Client: The target is a CopY family transcriptional regulator: MSKSAKFEGYGKLLGSLEQDIMELLWNKGEASGREVHANIASSRQVALTTVLTVLERLAKKGLVRKTKGESVFLFRPGYTRDEFARAVSQDVFKGIMDISSSGICASFVDALADADPDELERLSALIDSKKRELQEKEGK

The starting antibody Fv is: VH: QVQLQESGPGLVKPSQTLSLTCSFSGFSLTDDGVAVGWIRQPSGKGLEWLAHILAYILPYYNPSLKSRLTISKDTSKNQVSLKITSVTAADTAVYFCARINASTFYILSWGQGTLVTVSS VL: DIQMTQSTSSLSASVGDRVTITCRASQSISSNLNWYQQKPGKAVKLLIYWADDLASGVPSRFSGSGSGTDYTLTISSLQQEDFATYFCQQDYEQTLTFGQGTKLEIK

A model of the two together, with the target as the first chain:
């Protein structure tokens, strides 16, 4: 039995520490590695060197920008929280759609309706907006 | 031995879409810290960054041109492509492919460039 | 959008001279400033990154300095092969912008 899908690009979700670091950076905007560690260490046992290693890994993946400050390097998100969420959601959904039948969209809508019926109205509005956008690109 | 080779149409008519392809060797887009992108130089003018793309995340676009640009990749072929829609004479330039540091965005290596002329 | 200005478009100098090329950003870029060398018929070459870090294989006669909005590239003793056009470039934000270039010519 093989895995159901191979996700390229944003298919792999962040690990727990990576997630905590990205949330911190989205909230602070910009921080040194020591500032990131100080904030993370208040709720998680982790060494400074571990935090720095994860920051460097996120930077090499392009999820975090690394810039030179006066005496230390500074880190900030390469993308807003919304941009990241959108890219991850699109990559995951595309992978599922490539493997699955047309029934996955119906299952998603059913699950959403069960969890929050008011979100159906919001989803409908988003679909209409996207259809209009696509028609404008094709309509000369 | 890093090499980047641009390929393009040479001549494009106004209002059409300009398509460029960069074929590269000596590295992969999936290597750590790598992005590939495009810079252009109009005749007698300075350099203008257009876009660059990474293996696993969204591309970056020059915001003044973003509505006309699409950058794409084929990682298995070591190729990155750029499309520019609705071209005018202002798009006449030498177009360079570039290897870019993924986190700091300084440009590590440049191709030799290919001239594209937009003319009736 | 951060604009980069190289106020001198061309500069004449002799072999052995000390040459300084300046670059100004429209706002602080916190030393996120790179320098490139362009010669006709050759690939553009990275000289300096992060304002003052020398790229691999670049001769030590090249150096960079500056902070905030004002940056310089210095060639301590000009060589024949150094006649070229020099560009600064910022990468502080998500965009990359270049100065107009300074052409260094033999006197």
């Amino acid at each position: 039995m093989s895995k159901s899908a191979k996700f390229e690009g944003y298919g792999k979700l962040l690990g727990s520490l990576e997630q905590d670091i990205m949330e911190l950076l989205w909230n602070k905007g910009e921080a040194s590695g020591r500032e990131v560690h100080a904030n993370i260490a208040s709720s998680r046992q982790v060494a400074l060197t571990t935090v720095l290693t994860v920051l460097e890994r996120l930077a090499k993946k392009g999820l975090v920008r690394k810039t030179k400050g006066e005496s230390v390097f500074l880190f900030r998100p390469g993308y807003t929280r919304d941009e990241f969420a959108r890219a991850v959601s699109q990559d995951v959904f595309k992978g599922i759609m490539d493997i699955s039948s047309s029934g996955i969209c119906a299952s998603f809508v059913d699950a959403l309706a069960d969890a929050d019926p008011d979100e159906l109205e919001r989803l409908s509005a988003l679909i209409d907006s996207k259809k209009r956008e696509l028609q404008e690109k094709e309509g000369k | 031995q890093v090499q980047l080779q641009e390929s393009g149409p040479g001549l494009v008519k106004p209002s059409q879409t300009l398509s460029l392809t960069c074929s590269f060797s000596g590295f992969s887009l999936t290597d750590d810290g790598v992005a590939v992108g495009w810079i252009r130089q109009p005749s007698g003018k300075g350099l203008e960054w257009l876009a660059h793309i990474l293996a696993y995340i969204l591309p970056y676009y020059n915001p003044s041109l973003k509505s006309r640009l699409t950058i794409s990749k084929d990682t298995s072929k070591n190729q990155v492509s750029l499309k520019i829609t609705s071209v005018t004479a202002a798009d006449t330039a030498v177009y360079f492919c570039a290897r870019i540091n993924a986190s700091t965005f300084y440009i590590l290596s440049w191709g030799q460039g290919t001239l594209v002329t937009v003319s009736s | 959008d951060i604009q980069m200005t190289q106020s001198t478009s061309s500069l004449s100098a002799s072999v052995g001279d000390r040459v300084t090329i300046t670059c100004r950003a429209s706002q602080s870029i916190s030393s996120n400033l790179n320098w490139y060398q362009q010669k006709p018929g050759k690939a553009v070459k990275l000289l300096i990154y992060w304002a003052d870090d020398l790229a691999s294989g670049v001769p030590s006669r090249f150096s960079g300095s500056g902070s905030g909005t004002d940056y310089t590239l210095t060639i301590s003793s000009l060589q024949q092969e150094d006649f070229a056009t020099y560009f600064c470039q910022q990468d502080y934000e998500q965009t990359l912008t270049f100065g107009q270039g300074t052409k260094l010519e033999i006197k």

Consultant: Every structure and outcome here is a computed prediction, with no experiment to confirm it.

Client: Numbering each chain sequentially, what comes of heavy F to P at position 105 with light D to N at 53?

Consultant: This variant scores below the start, which remains the template. Heavy F105 originally rests against target R65, while light D53 has no lasting contact. The variant cannot be placed reliably, so losing the ring is only a possible cause.

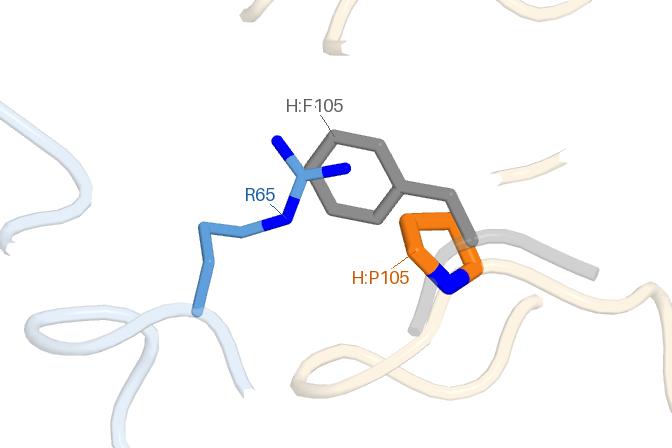
Heavy F to P at position 105, with the old side chain gray, the new one orange and target R65 blue. The close-ups each come from a single predicted structure, whose polar contacts are dashed; some don't hold up in repeat predictions, and the text doesn't count them.

Client: And heavy S to H at position 103 with light D to N at 52?

Consultant: It scores far below the template. There, heavy S103 hydrogen-bonds through its backbone to target R65 and K66, and light D52 forms a salt bridge with target K68. Histidine may crowd the site and asparagine lacks the charge, but the new arrangement is too uncertain to interpret.

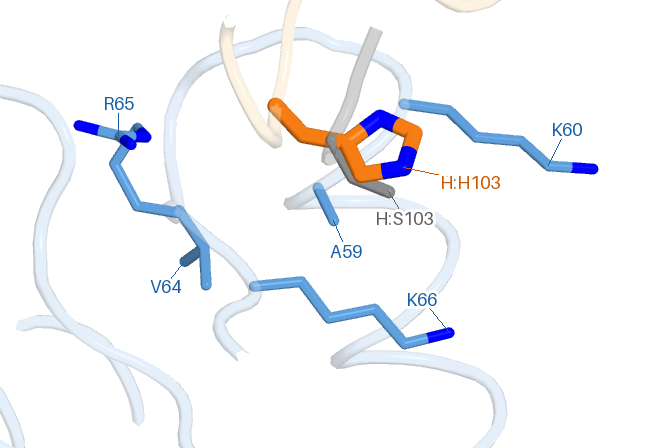
Heavy S to H at position 103, with target A59, R65 and K66.

Client: What about heavy Y to W at position 60 and S to D at 103?

Consultant: These are predicted to diminish binding sharply. Heavy Y60 normally bonds to the target's G78 backbone and lies against Y79. Extra bulk there or charge at heavy 103 could interfere, though no dependable complex emerges.

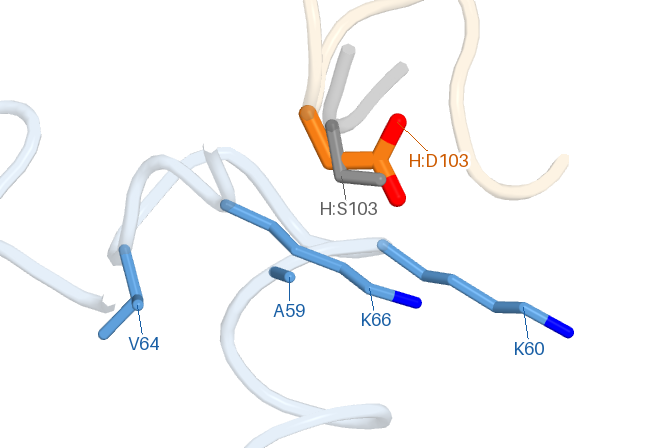
Heavy S to D at position 103, with target A59, K60, V64 and K66.

Client: Heavy I to M at position 57 with light S to Y at 31?

Consultant: That scores far above the template and replaces it. Heavy M57 keeps isoleucine's contacts with target Y10, L63 and Y79, trading G62 for F84, plausibly because it reaches further into this hydrophobic patch. Light Y31 covers target K68, G69 and E70, where serine only grazes K68. Either mutation could drive the gain.

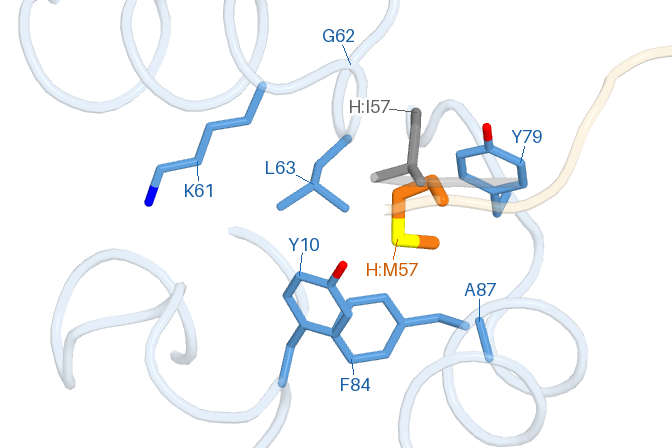
Heavy I to M at position 57, with target Y10, L63, Y79 and F84.

Client: How about heavy L to N at position 58, with light S to Q at 30 and N to T at 32?

Consultant: It scores below the new template. Heavy N58 keeps the backbone bond to target Y79 but loses leucine's packing against Y79, E83 and A87, suggesting a preference for nonpolar side chains. Both light positions also lose hydrogen bonds to the target's K68 backbone.

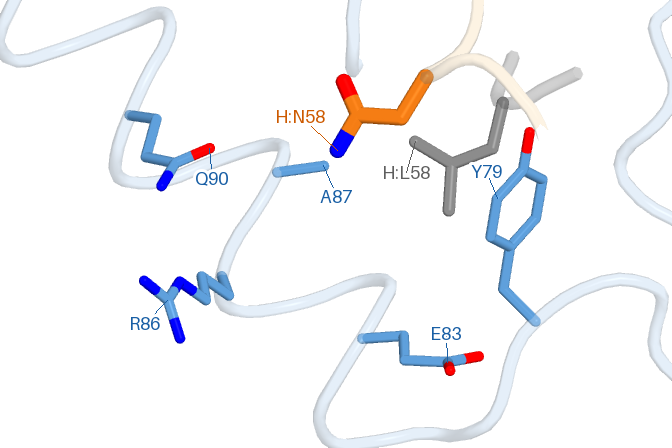
Heavy L to N at position 58, with target Y79, E83 and A87.

Client: And heavy L to N at position 54 with L to P at 58?

Consultant: The pair is predicted to boost binding and joins the template. Heavy P58 gives up target E83 but stays against Y79 and A87, its backbone bond intact. Heavy N54 only brushes target G62, where leucine sits snugly. Elsewhere, heavy D32 gains a salt bridge to target K60, perhaps because the loops settle differently.

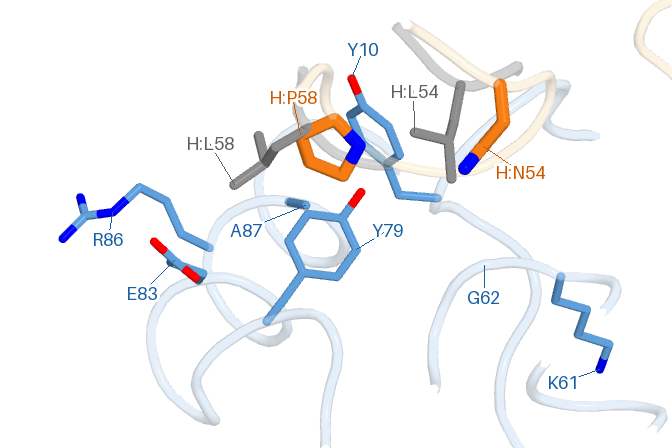
Heavy L to P at position 58 and L to N at 54, with target G62, Y79 and A87.

Client: What of heavy Y to R at position 60 and Y to W at 106, with light E to S at 93?

Consultant: This variant scores above the template, and all three carry forward. Heavy R60 preserves tyrosine's contacts and adds packing against target G78. Light 93 keeps its backbone bond to target R65, and heavy 106 has no consistent contact before or after. Heavy N54 also gains a bond to the target's K61 backbone, so credit is hard to assign.

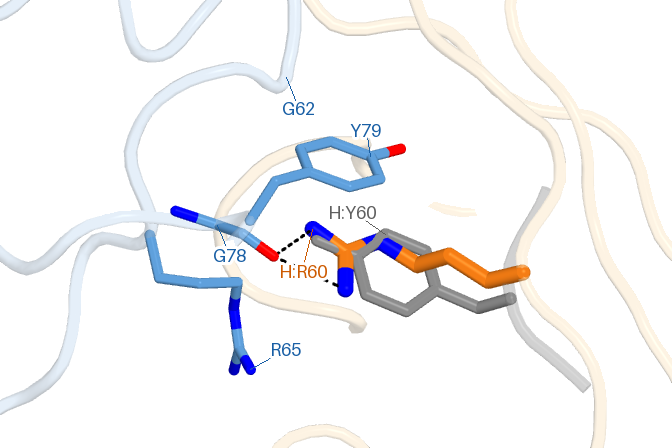
Heavy Y to R at position 60, with target G78 and Y79.

Client: Heavy A to H at position 102 with S to E at 103?

Consultant: Predicted binding diminishes greatly. Heavy H102 meets target K61, where alanine only skims nearby residues, and heavy Y56 loses that contact. Heavy E103 keeps serine's backbone bonds but approaches target E56, which may repel it.

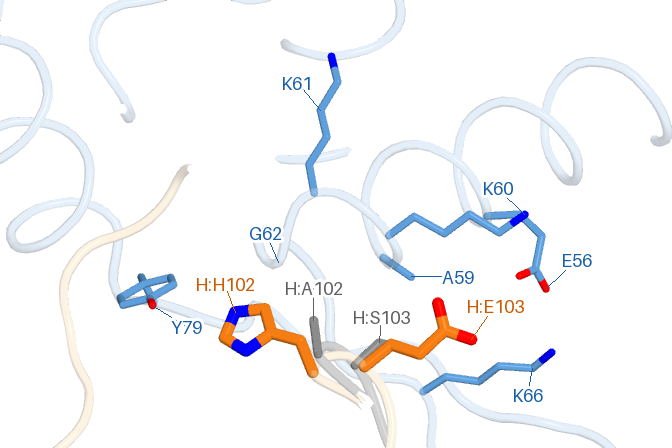
Heavy S to E at position 103 and A to H at 102, with target E56, K61 and K66.

Client: And heavy G to D at position 33 with light Q to D at 94?

Consultant: It scores about level with the template, which stays. Heavy D33 retains glycine's backbone bond to target K60 and adds packing. Light D94 exchanges hydrogen bonds to target R65 and P77 for salt bridges to R65 and R76. The cost of stripping water from those charges may cancel the benefit.

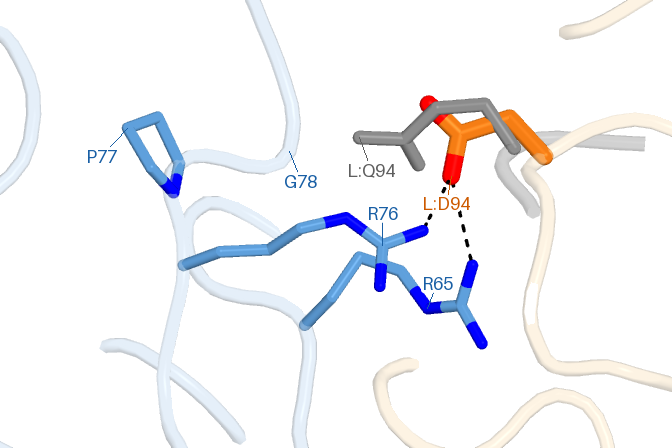
Light Q to D at position 94, with target R65, R76 and P77.

Client: What about heavy T to Q at position 104 and F to E at 105, with light W to E at 50?

Consultant: Together they score below the template. Heavy Q104 gains packing against target K66, and heavy E105 swaps ring contact for a salt bridge with target R65. However, light E50 loses tryptophan's contact with target K66, and light D52 loses its salt bridge. Acids seem poor substitutes for aromatic rings lying along these long basic side chains.

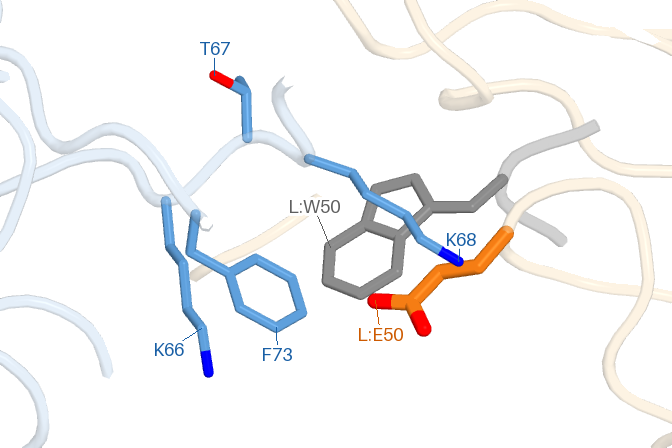
Light W to E at position 50, with target K66, K68 and F73.

Client: Light S to D at position 30 and S to M at 93?

Consultant: They are predicted to diminish binding. Light 30 remains marginal and light 93 keeps its backbone bond to target R65, so their own contacts explain little. Neighbouring light Q94 does lose its bond to that arginine.

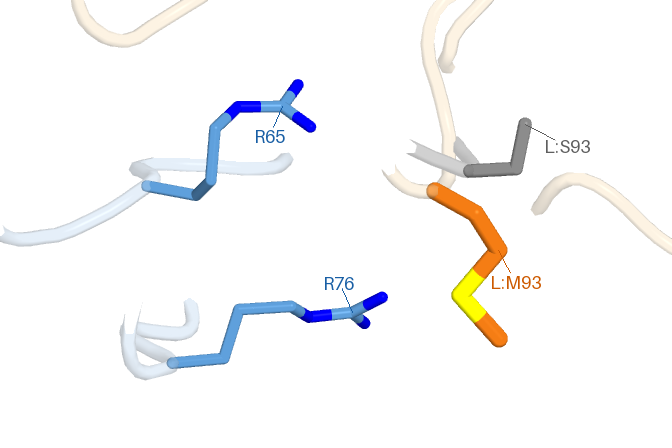
Light S to M at position 93, with target R65 and R76.

Client: How do heavy M to L at position 57 and T to F at 104 fare with light S to Y at 93?

Consultant: They score far below the template. Heavy L57, like isoleucine, misses target F84, supporting the idea that reach matters. Heavy F104 gains contact with target K66 and light Y93 keeps its backbone bond, but the salt bridge to target K60 and contacts with K61 disappear.

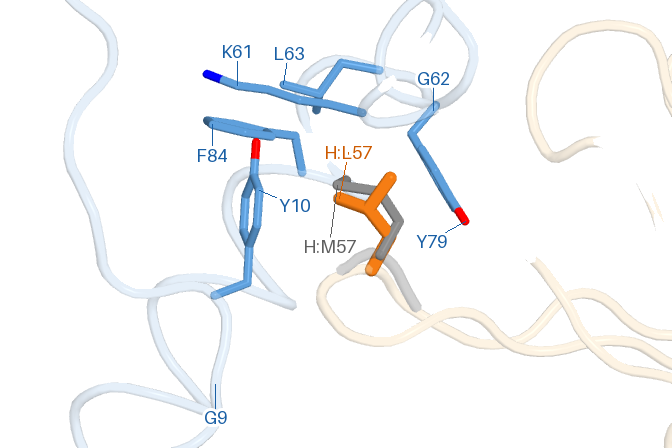
Heavy M to L at position 57, with target Y10, L63, Y79 and F84.

Client: Heavy F to A at position 105 with light D to L at 91?

Consultant: That scores below the template. Heavy A105 hardly reaches target R65, whereas light L91 preserves its backbone bond there. The missing ring is a plausible cause, though the mutations are not separated.

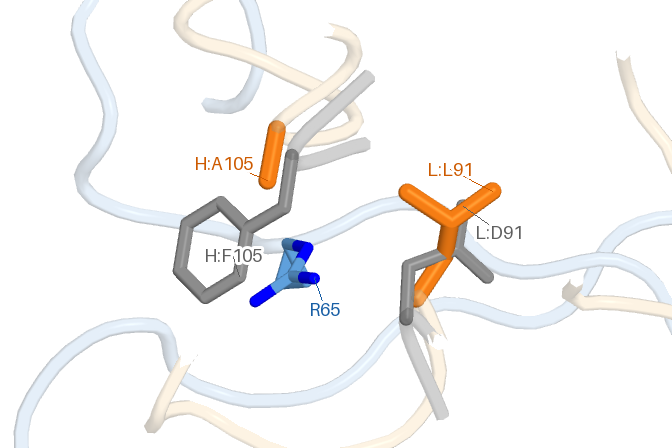
Light D to L at position 91 and heavy F to A at 105, with target R65.

Client: And heavy S to E at position 103, with light D to I at 91 and Y to W at 92?

Consultant: Binding is predicted to diminish. All three keep their backbone bonds, heavy E103 adds a salt bridge to target K66, and light W92 reaches target T67. The glutamate's closeness to target E56 and the lost salt bridge to K60 may outweigh those gains.

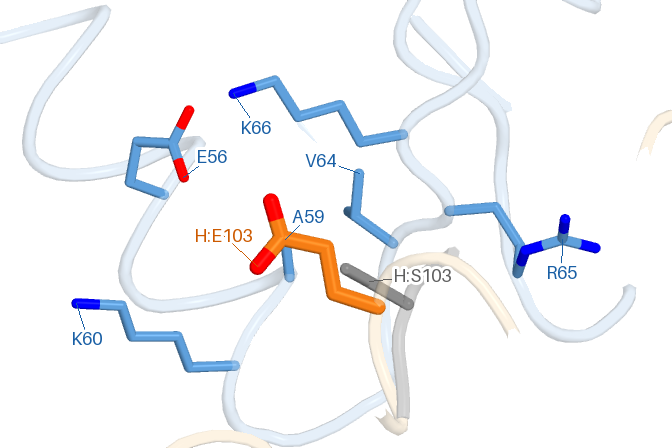
Heavy S to E at position 103, with target E56, R65 and K66.

Client: What about heavy A to L at position 55 and S to Q at 103, with light D to E at 91?

Consultant: This variant scores below the template. Heavy 55 loses a faint touch on target G9, while heavy Q103 and light E91 keep the old contacts. Apart from heavy M57 leaving target Y10, little explains the drop.

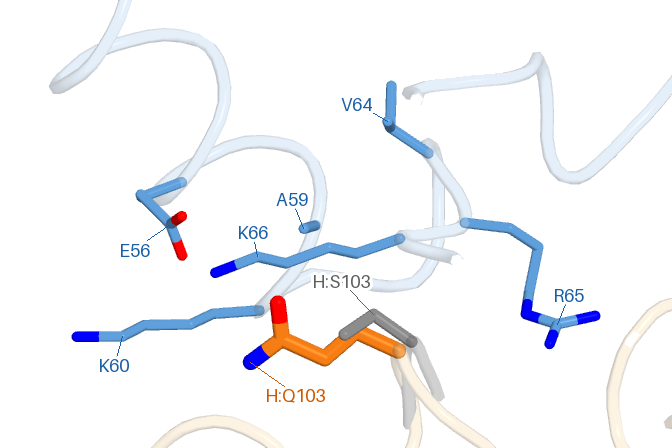
Heavy S to Q at position 103, with target A59, R65 and K66.

Client: Which design is best overall?

Consultant: The template carrying heavy N54, M57, P58, R60 and W106 with light Y31 and S93 scores far above the start: VH: QVQLQESGPGLVKPSQTLSLTCSFSGFSLTDDGVAVGWIRQPSGKGLEWLAHINAYMPPRYNPSLKSRLTISKDTSKNQVSLKITSVTAADTAVYFCARINASTFWILSWGQGTLVTVSS VL: DIQMTQSTSSLSASVGDRVTITCRASQSISYNLNWYQQKPGKAVKLLIYWADDLASGVPSRFSGSGSGTDYTLTISSLQQEDFATYFCQQDYSQTLTFGQGTKLEIK

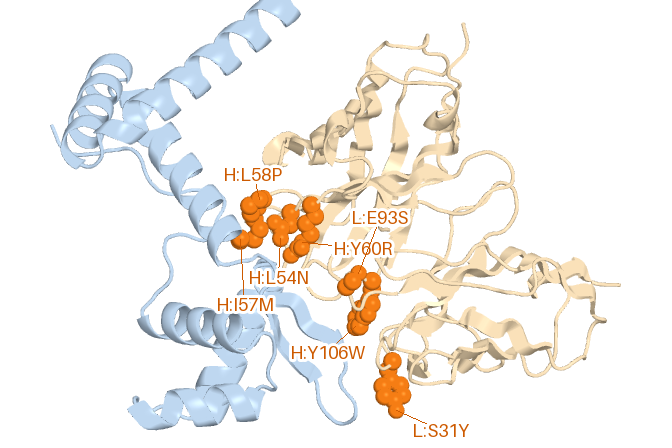
The final complex, with the target pale blue, the binder pale orange and mutated side chains as orange spheres.

Client: So what does this target want?

Consultant: The predictions favor a long, flexible hydrophobic side chain at heavy 57 reaching target F84, a nonpolar one at heavy 58, and arginine at heavy 60 against target G78 and Y79. They favor aromatic rings at heavy 105 and light 31 and 50 along target R65, K66 and K68, with heavy D32 and light D52 pairing with target K60 and K68, respectively.

Where the backbone does the bonding, they favor small serines at heavy 103 and light 93 and aspartate at light 91. They discourage trading rings for acids, or putting bulk or negative charge at heavy 103, near target E56. Since every variant combines mutations, each preference remains an inference.